# Nanobody edits against a DDE-type integrase/transposase/recombinase from Apilactobacillus micheneri

Target sequence, possibly a single domain of the protein: VLNGNFKSQHFGHKITTDVSEFRYGHNLINQKVYLSPVMDLYSDQIIAYNISSHPTVKFTLVALNKALSIISSKEIQTIVHSDQGIQYQSHEWVNTIKSYN

Starting nanobody: QVQLQESGGGTVQPGGSLKLSCSAAPESGFSRRVLGWFRQAPGQEREFVAGISPNGRIIYYADSVKGRFTISRDNAMNAVYLQMNSVKAEDTAVYYCAAERDPDDDGYGGKFAYWGQGTQVTVSS

The predicted pose of the binder on its target:
């Protein structure tokens, strides 16, 4: 009899993607890097991430593609949440979600 | 060339529920498209509400509705739905169903290009 692993059973059902800004240790006002993590809300684990000095839609989609590739083998429905809602309507975003049949 | 028809709008009390439907003809290629719901309140720009991938595996929501609204689709019926729960006064708007331009038709497959006529949702006591 299989004992269900609660975290394993719900992994990939809800994920968040966000962008965080970090400044690093120079006097330059414009020295910033951006982190786009994709986190599984059920396990609180980071599935994938990307780092860039340019917070573009493409930058966030690199992280999302990595995460969705990992999740796609589970044949489950995934809800994606992001504070960056305007990116949801972009050509790149829509084409990305379409590719994961 | 894709004709979309919304239904299910009406008046609902704050905290209540309402389900919107949208359908298209079988030959529209509906099942191959990203679908979405948008809304427009008077004097405001049309805003994104929810989106769903062709096979339904990826769903995404505007921050203002997450946790309250649920998008779903039935490809056998060529339909997409919006279940609205815990509605608020700010949800009052005309709701539009939208379908992406088919990438087989051009290179802009990621843009919503087809729209229904809209259905009014009014949240009032």
């Amino acid at each position: 009899v299989l004992n269900g692993n609660f975290k394993s059973q719900h992994f990939g059902h809800k994920i968040t993607t966000d962008v965080s800004e970090f400044r690093y240790g120079h006097n330059l006002i414009n020295q910033k890097v951006y982190l786009s993590p994709v986190m599984d809300l059920y396990s609180d684990q980071i599935i994938a991430y990307n780092i860039s000095s340019h917070p573009t839609v493409k930058f966030t989609l690199v992280a999302l593609n990595k995460a969705l590739s990992i999740i796609s083998s589970k044949e489950i429905q995934t809800i994606v949440h992001s504070d960056q809602g305007i990116q949801y309507q972009s050509h790149e975003w829509v084409n990305t979600i379409k590719s994961y049949n | 060339q894709v004709q979309l028809q919304e239904s299910g709008g009406g008046t609902v009390q704050p905290g209540g529920s309402l389900k919107l439907s949208c359908s298209a003809a079988p030959e529209s290629g509906f099942s191959r498209r990203v679908l979405g719901w948008f809304r427009q309140a008077p004097g405001q720009e049309r805003e994104f509400v929810a989106g769903i991938s062709p096979n339904g595996r990826i769903i995404y929501y505007a921050d203002s509705v997450k946790g309250r609204f649920t998008i779903s689709r039935d490809n056998a019926m060529n339909a997409v739905y919006l279940q609205m729960n815990s509605v608020k006064a700010e949800d009052t708007a005309v709701y539009y169903c939208a379908a992406e331009r088919d990438p087989d038709d051009d290179g802009y497959g990621g843009k919503f290009a087809y729209w229904g006529q809209g259905t009014q949702v009014t949240v009032s006591s």

The site combined a target strand, T78 to H81, with adjoining loops and a helical face that included L68, Y88, W93, V94, I97 and K98. The nanobody's CDR2 paired with the strand through the backbones of R57 and I59, while its I58 and Y60 side chains lay against the helices. CDR1, CDR3 and several framework residues supplied the surrounding contacts.

All structures and effects on binding came from computational prediction, and none was measured. Numbering is sequential along each chain and follows no antibody scheme. Each mutant was made from, and compared with, the best design so far, called the incumbent. Edits always refer to the nanobody.

## The helical face and the paired strand

The first mutant was V34Y+I58N+G107N+Y108N. V34 had rested on target V94, I97 and K98, and I58 on target L68 and I97. G107 had grazed target H91, and Y108 had no lasting contact. The predicted effect on binding was strongly negative, and no reliable pose emerged. A polar asparagine in a hydrophobic patch and a bulky ring at 34 were both plausible causes.

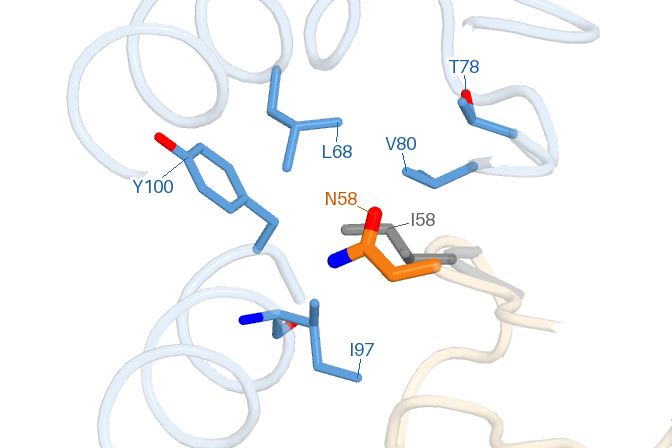
I58N overlaid on the incumbent's pose, with the old side chain gray, the new one orange and target L68, T78, V80, I97 and Y100 blue. The close-ups each come from a single predicted structure, whose polar contacts are dashed; the description keeps to bonds found in a majority of the models.

I59V shortened a residue that touched target Q77 and formed backbone hydrogen bonds with target T78 and V80. Under this variant, interaction with the target was predicted to be favoured, and it became the incumbent. Valine kept those contacts and added target I79. Elsewhere, binder K66 gained a hydrogen bond to target H81 and binder F112 met target Q89, while binder S53 left target I97. The smaller, still β-branched side chain may have let the strands settle together more comfortably.

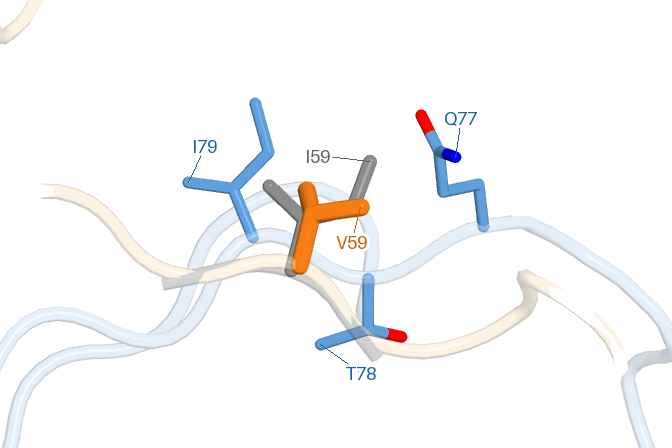
I59V beside target Q77, T78 and I79.

V59T+Y60F altered that valine and the tyrosine seated against target Y88, W93 and I97. The pair greatly weakened predicted binding, leaving no dependable pose. Threonine introduced a hydroxyl where valine had met target I79, and phenylalanine removed one from the ring at 60. Either change in polarity could have been responsible.

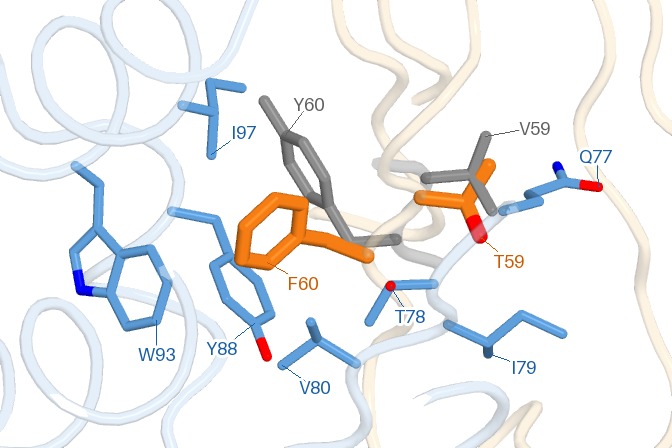
V59T+Y60F with target Q77 to V80, Y88, W93 and I97.

R57F replaced an arginine that hydrogen-bonded to the backbone of target S72 and paired with target T78. In the prediction this mutant looked like a wash, and the incumbent stayed. Phenylalanine preserved the pairing and leaned on target K74 and E75, while binder K66 lost target H81. The new packing may have offset the lost hydrogen bonds, suggesting that a positive charge at 57 was dispensable.

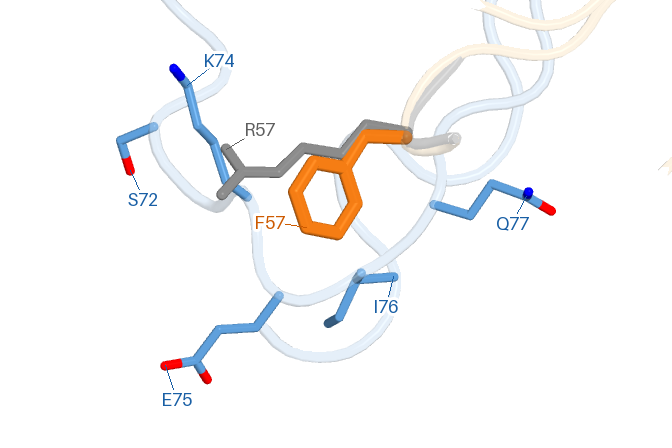
R57F near target S72, K74 and E75.

V34A+R57N shortened the same arginine along with the valine that contacted target V94 and K98. The substitutions sharply reduced predicted affinity, and the nanobody could not be placed with confidence. Both side chains may have fallen short of their former partners, though their separate effects were unresolved.

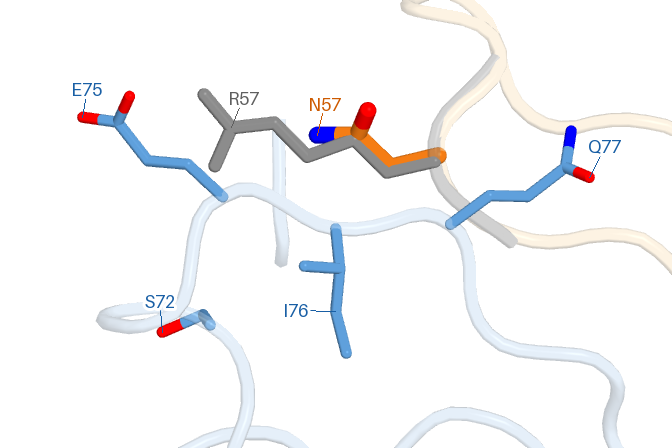
R57N overlaid on the incumbent's pose, near target S72, E75, I76 and Q77.

Y60I removed the ring that lay against target Y88, W93 and I97. Its computed effect on binding was negative. Isoleucine retained target W93 and reached V80, but gave up Y88 and I97. Binder Y61 and D63 made new contacts with target V80 and D83, respectively, while hydrogen bonds to target S72 and H81 disappeared. A compact aliphatic group probably could not span the aromatic patch as tyrosine had.

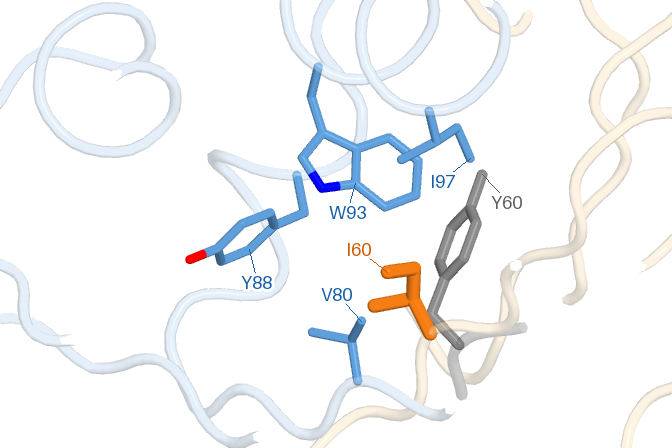
Y60I among target V80, Y88, W93 and I97.

## The CDR2 turn and CDR3

R57S+G110S changed the arginine that reached target S72 and a CDR3 glycine whose backbone bonded to target N95. Under this variant, the modelled interaction was heavily disfavoured, with no credible pose. Serine may have been too small at 57, or may have restricted a backbone shape that glycine allowed at 110.

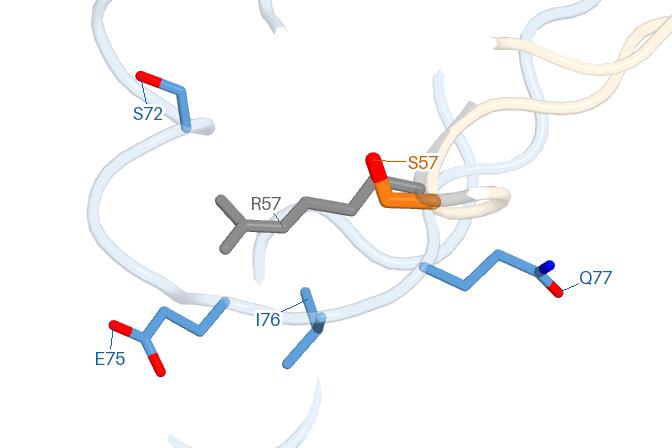
R57S overlaid on the incumbent's pose, beside target S72, E75, I76 and Q77.

N55Q+R57S combined the same serine with a longer amide at 55, where asparagine had hydrogen-bonded to target N101. These edits severely weakened predicted binding, and the complex was again poorly defined. The recurrence of R57S made it a suspect, although it was never tested alone.

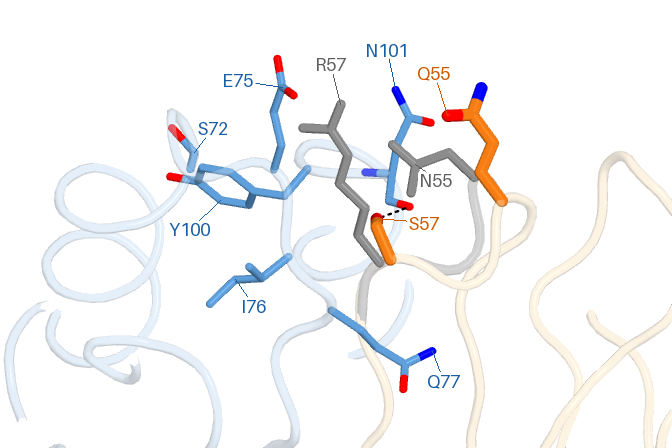
N55Q+R57S with target S72, E75, Y100 and N101.

G56N+K111V replaced a glycine whose backbone bonded to target Q77 and a lysine that only skimmed target H91 and V94. The mutant looked like an improvement in the prediction, and both edits were carried forward. N56 kept the backbone bond and added a side-chain hydrogen bond to target Q77, whereas V111 made no persistent contact. Binder N55 shifted toward target Y100, which binder R57 also contacted, and binder S53 regained target I97. The new amide interaction offered the most direct explanation, but removing the lysine could also have helped.

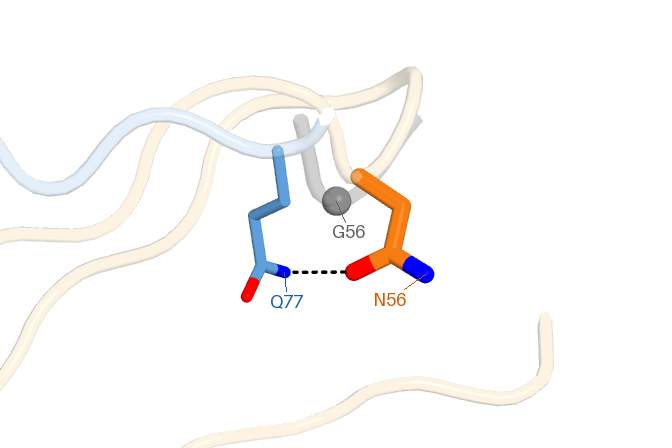
G56N next to target Q77.

F112H altered a CDR3 phenylalanine that made only glancing contact with target V94. The substitution greatly reduced expected affinity, and no trustworthy pose remained. So marginal a contact did not explain the loss; the phenylalanine may instead have supported the nanobody's own loop.

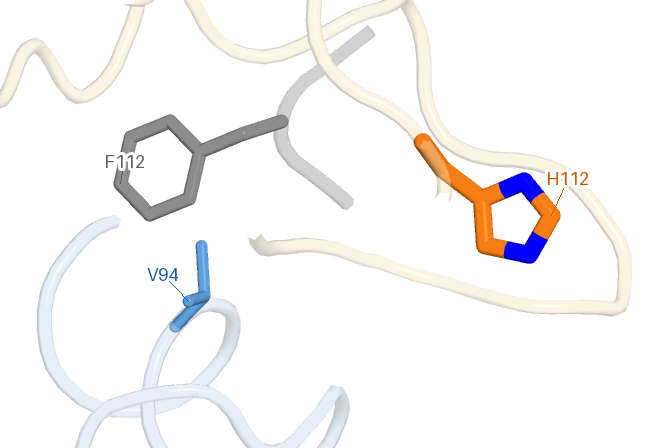
F112H overlaid on the incumbent's pose, near target V94.

S53M+R57I+I58V+Y60W remodelled much of CDR2. S53 had touched target I97, and Y60 the aromatic patch. R57 by now bonded to the backbones of target S72 and I76 and formed a salt bridge with target E75, while I58 sat in a pocket of target L68, T78, V80, I97 and Y100. The predicted effect on binding was strongly negative, with no settled pose. Crowding at 53 and 60, or lost reach at 57 and 58, could each have contributed.

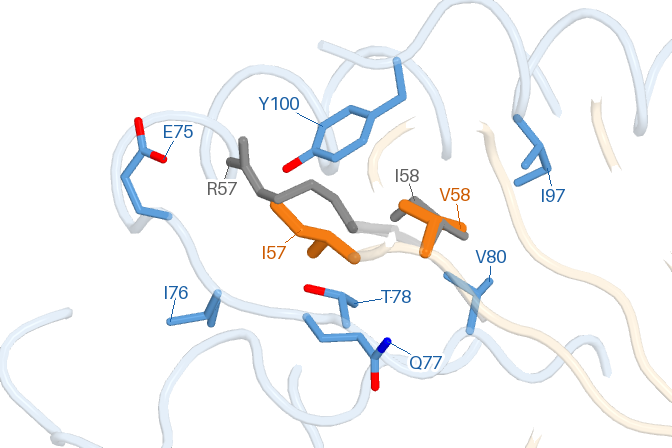
R57I+I58V overlaid on the incumbent's pose, with target E75, T78, V80, I97 and Y100.

N56E+R57I+I58V+P103D repeated the edits at 57 and 58. It also changed the asparagine bonded to target Q77 and a proline whose backbone bonded to target K98. Interaction was predicted to be strongly disfavoured, and no convincing complex formed. Valine may have underfilled the pocket, but the lost arginine and added negative charges prevented any single assignment.

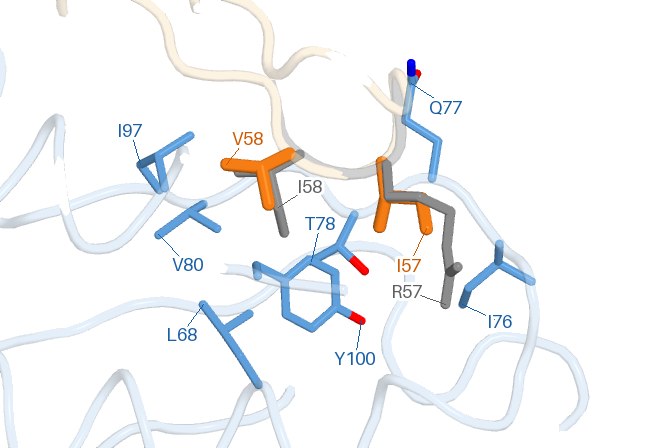
R57I+I58V overlaid on the incumbent's pose, with target L68, Q77, V80, I97 and Y100.

P54L+I58L+Y60M+P103M replaced the prolines that contacted target K98, the isoleucine in the pocket and the tyrosine on the aromatic patch. The combination greatly weakened modelled binding and gave no reliable placement. All the new side chains were hydrophobic, so altered shape or looser loops seemed likelier causes than polarity.

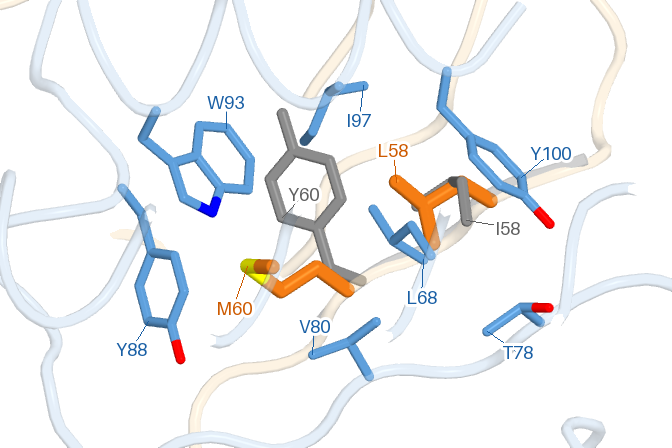
I58L+Y60M among target L68, V80, Y88, W93, I97 and Y100.

## CDR1 against the helix

V34D put a carboxylate in place of the valine resting on target V94 and K98. In the prediction, this mutant looked like a large step backward, without a well-defined pose. Although the target lysine offered a possible salt bridge, the cost of burying a charge beside target V94 probably dominated.

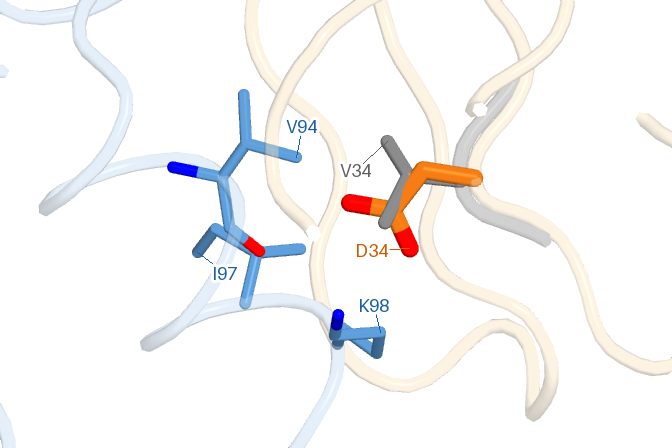
V34D overlaid on the incumbent's pose, facing target V94, I97 and K98.

V34A+S53T trimmed that valine and added a methyl group to the serine touching target I97. The substitutions markedly reduced predicted affinity, and the nanobody's position became uncertain. Every mutant altering position 34 had fared badly, consistent with a need for valine's size and nonpolar surface, although crowding at 53 remained possible here.

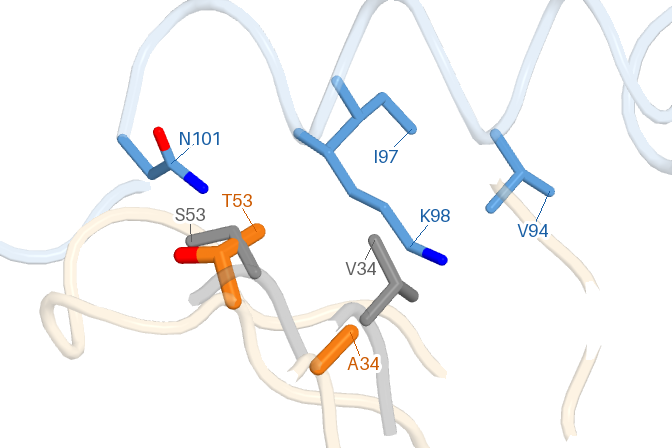
V34A+S53T with target V94, I97, K98 and N101.

## The hydrophobic pocket and surrounding loops

I58Y+Y60F changed the residue in the pocket around target L68 and the ring against target Y88, W93 and I97. The computed effect on binding was strongly negative, and no dependable pose was found. Tyrosine may have been too large for the pocket. Y60F had also appeared in an earlier unfavourable pair, so the missing hydroxyl could not be excluded.

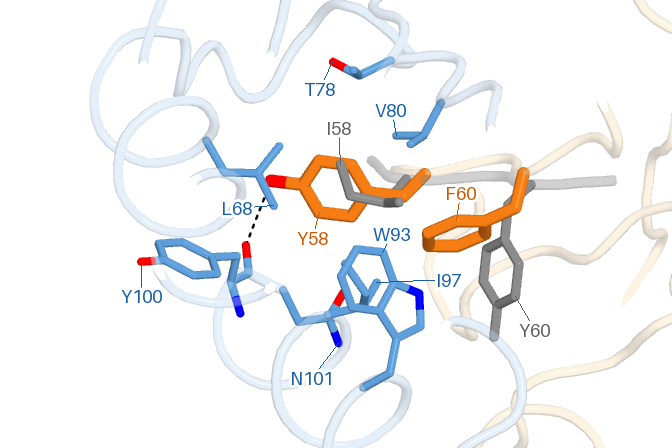
I58Y+Y60F among target L68, V80, W93, I97 and Y100.

I58L alone moved the branch point of the side chain enclosed by target L68, T78, V80, I97 and Y100. It severely weakened predicted binding, leaving the complex unresolved. Leucine matches isoleucine in size and is similarly hydrophobic, which suggested that shape or strand preference mattered in this incumbent.

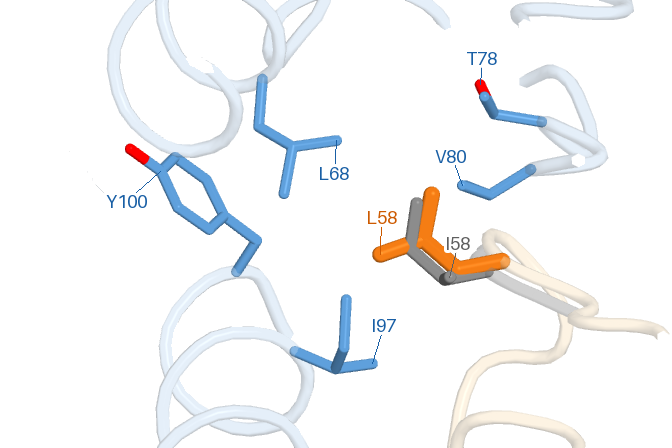
I58L with target L68, T78, V80, I97 and Y100.

R57T removed the long side chain that reached target S72, E75, I76 and Y100. Under this variant, interaction was expected to be heavily disfavoured, and no secure pose emerged. Phenylalanine had been tolerated in an earlier incumbent, whereas all mutants with smaller residues here had done poorly. Size and reach therefore seemed more important than charge.

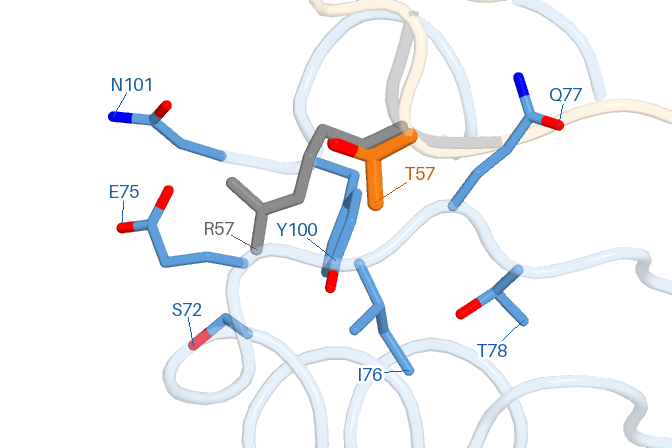
R57T overlaid on the incumbent's pose, near target S72, E75, I76 and Y100.

I58L+Y108G+G109Q+F112Y combined leucine in the pocket with changes to CDR3. Y108 had lacked a stable contact, the G109 backbone had bonded to target H91, and F112 had brushed target V94. The mutant looked like an improvement in the prediction and became the incumbent. L58 contacted target L68, T78, I97 and Y100, but no longer V80. None of the new CDR3 residues engaged the target steadily, yet binder V111 now rested on target V94. Binder G110 lost its bond to target N95, and some contacts with target H81 also went. Because I58L alone had been so unfavourable, the CDR3 edits apparently compensated as a group, perhaps by reshaping the loop against the helix.

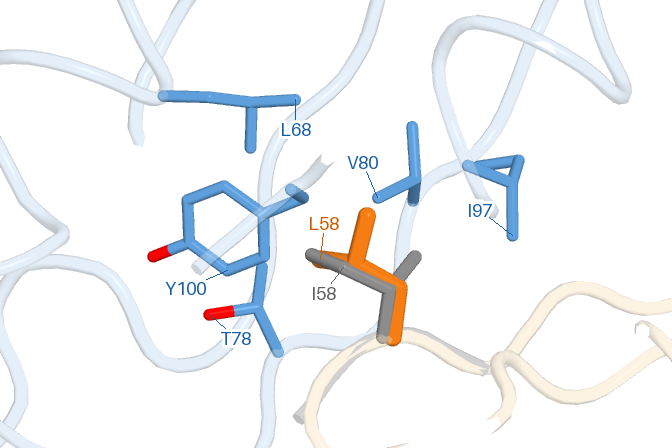
I58L surrounded by target L68, T78, V80, I97 and Y100.

## The whole interface

The best design carried G56N+I58L+I59V+Y108G+G109Q+K111V+F112Y. Its predicted binding was far better than that of the starting nanobody, and its interface was modelled with confidence.

Final sequence: QVQLQESGGGTVQPGGSLKLSCSAAPESGFSRRVLGWFRQAPGQEREFVAGISPNNRLVYYADSVKGRFTISRDNAMNAVYLQMNSVKAEDTAVYYCAAERDPDDDGGQGVYAYWGQGTQVTVSS

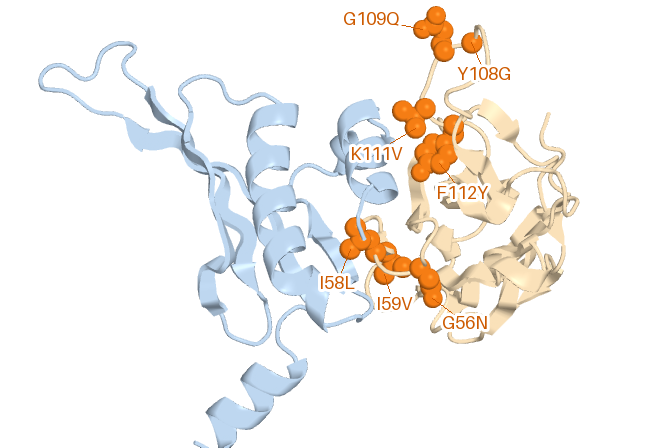
The final complex, with the target pale blue, the nanobody pale orange and side chains that differ from the start as orange spheres.

The predictions favoured a binder whose backbone at 57 and 59 paired with target T78 and V80, with valine preferred to isoleucine at 59. Around that strand, they favoured a large side chain at 57, a medium aliphatic one at 58 for the pocket around target L68, and tyrosine at 60 against target Y88, W93 and I97. Asparagine at 56 suited target Q77, although its benefit was not isolated. On the helical face, the best design retained binder V34 against target V94 and K98, a salt bridge from binder E100 to target K98, and binder F38 and F48 near target Q89; of these, only V34 was tested.

The predictions argued against a short side chain at 57, a negative charge at 34, loss of the ring at 60 and histidine at 112. They also showed that the loops had to be judged together: leucine at 58 was favoured only alongside an altered CDR3, whose newly edited residues made no steady contact with the target themselves.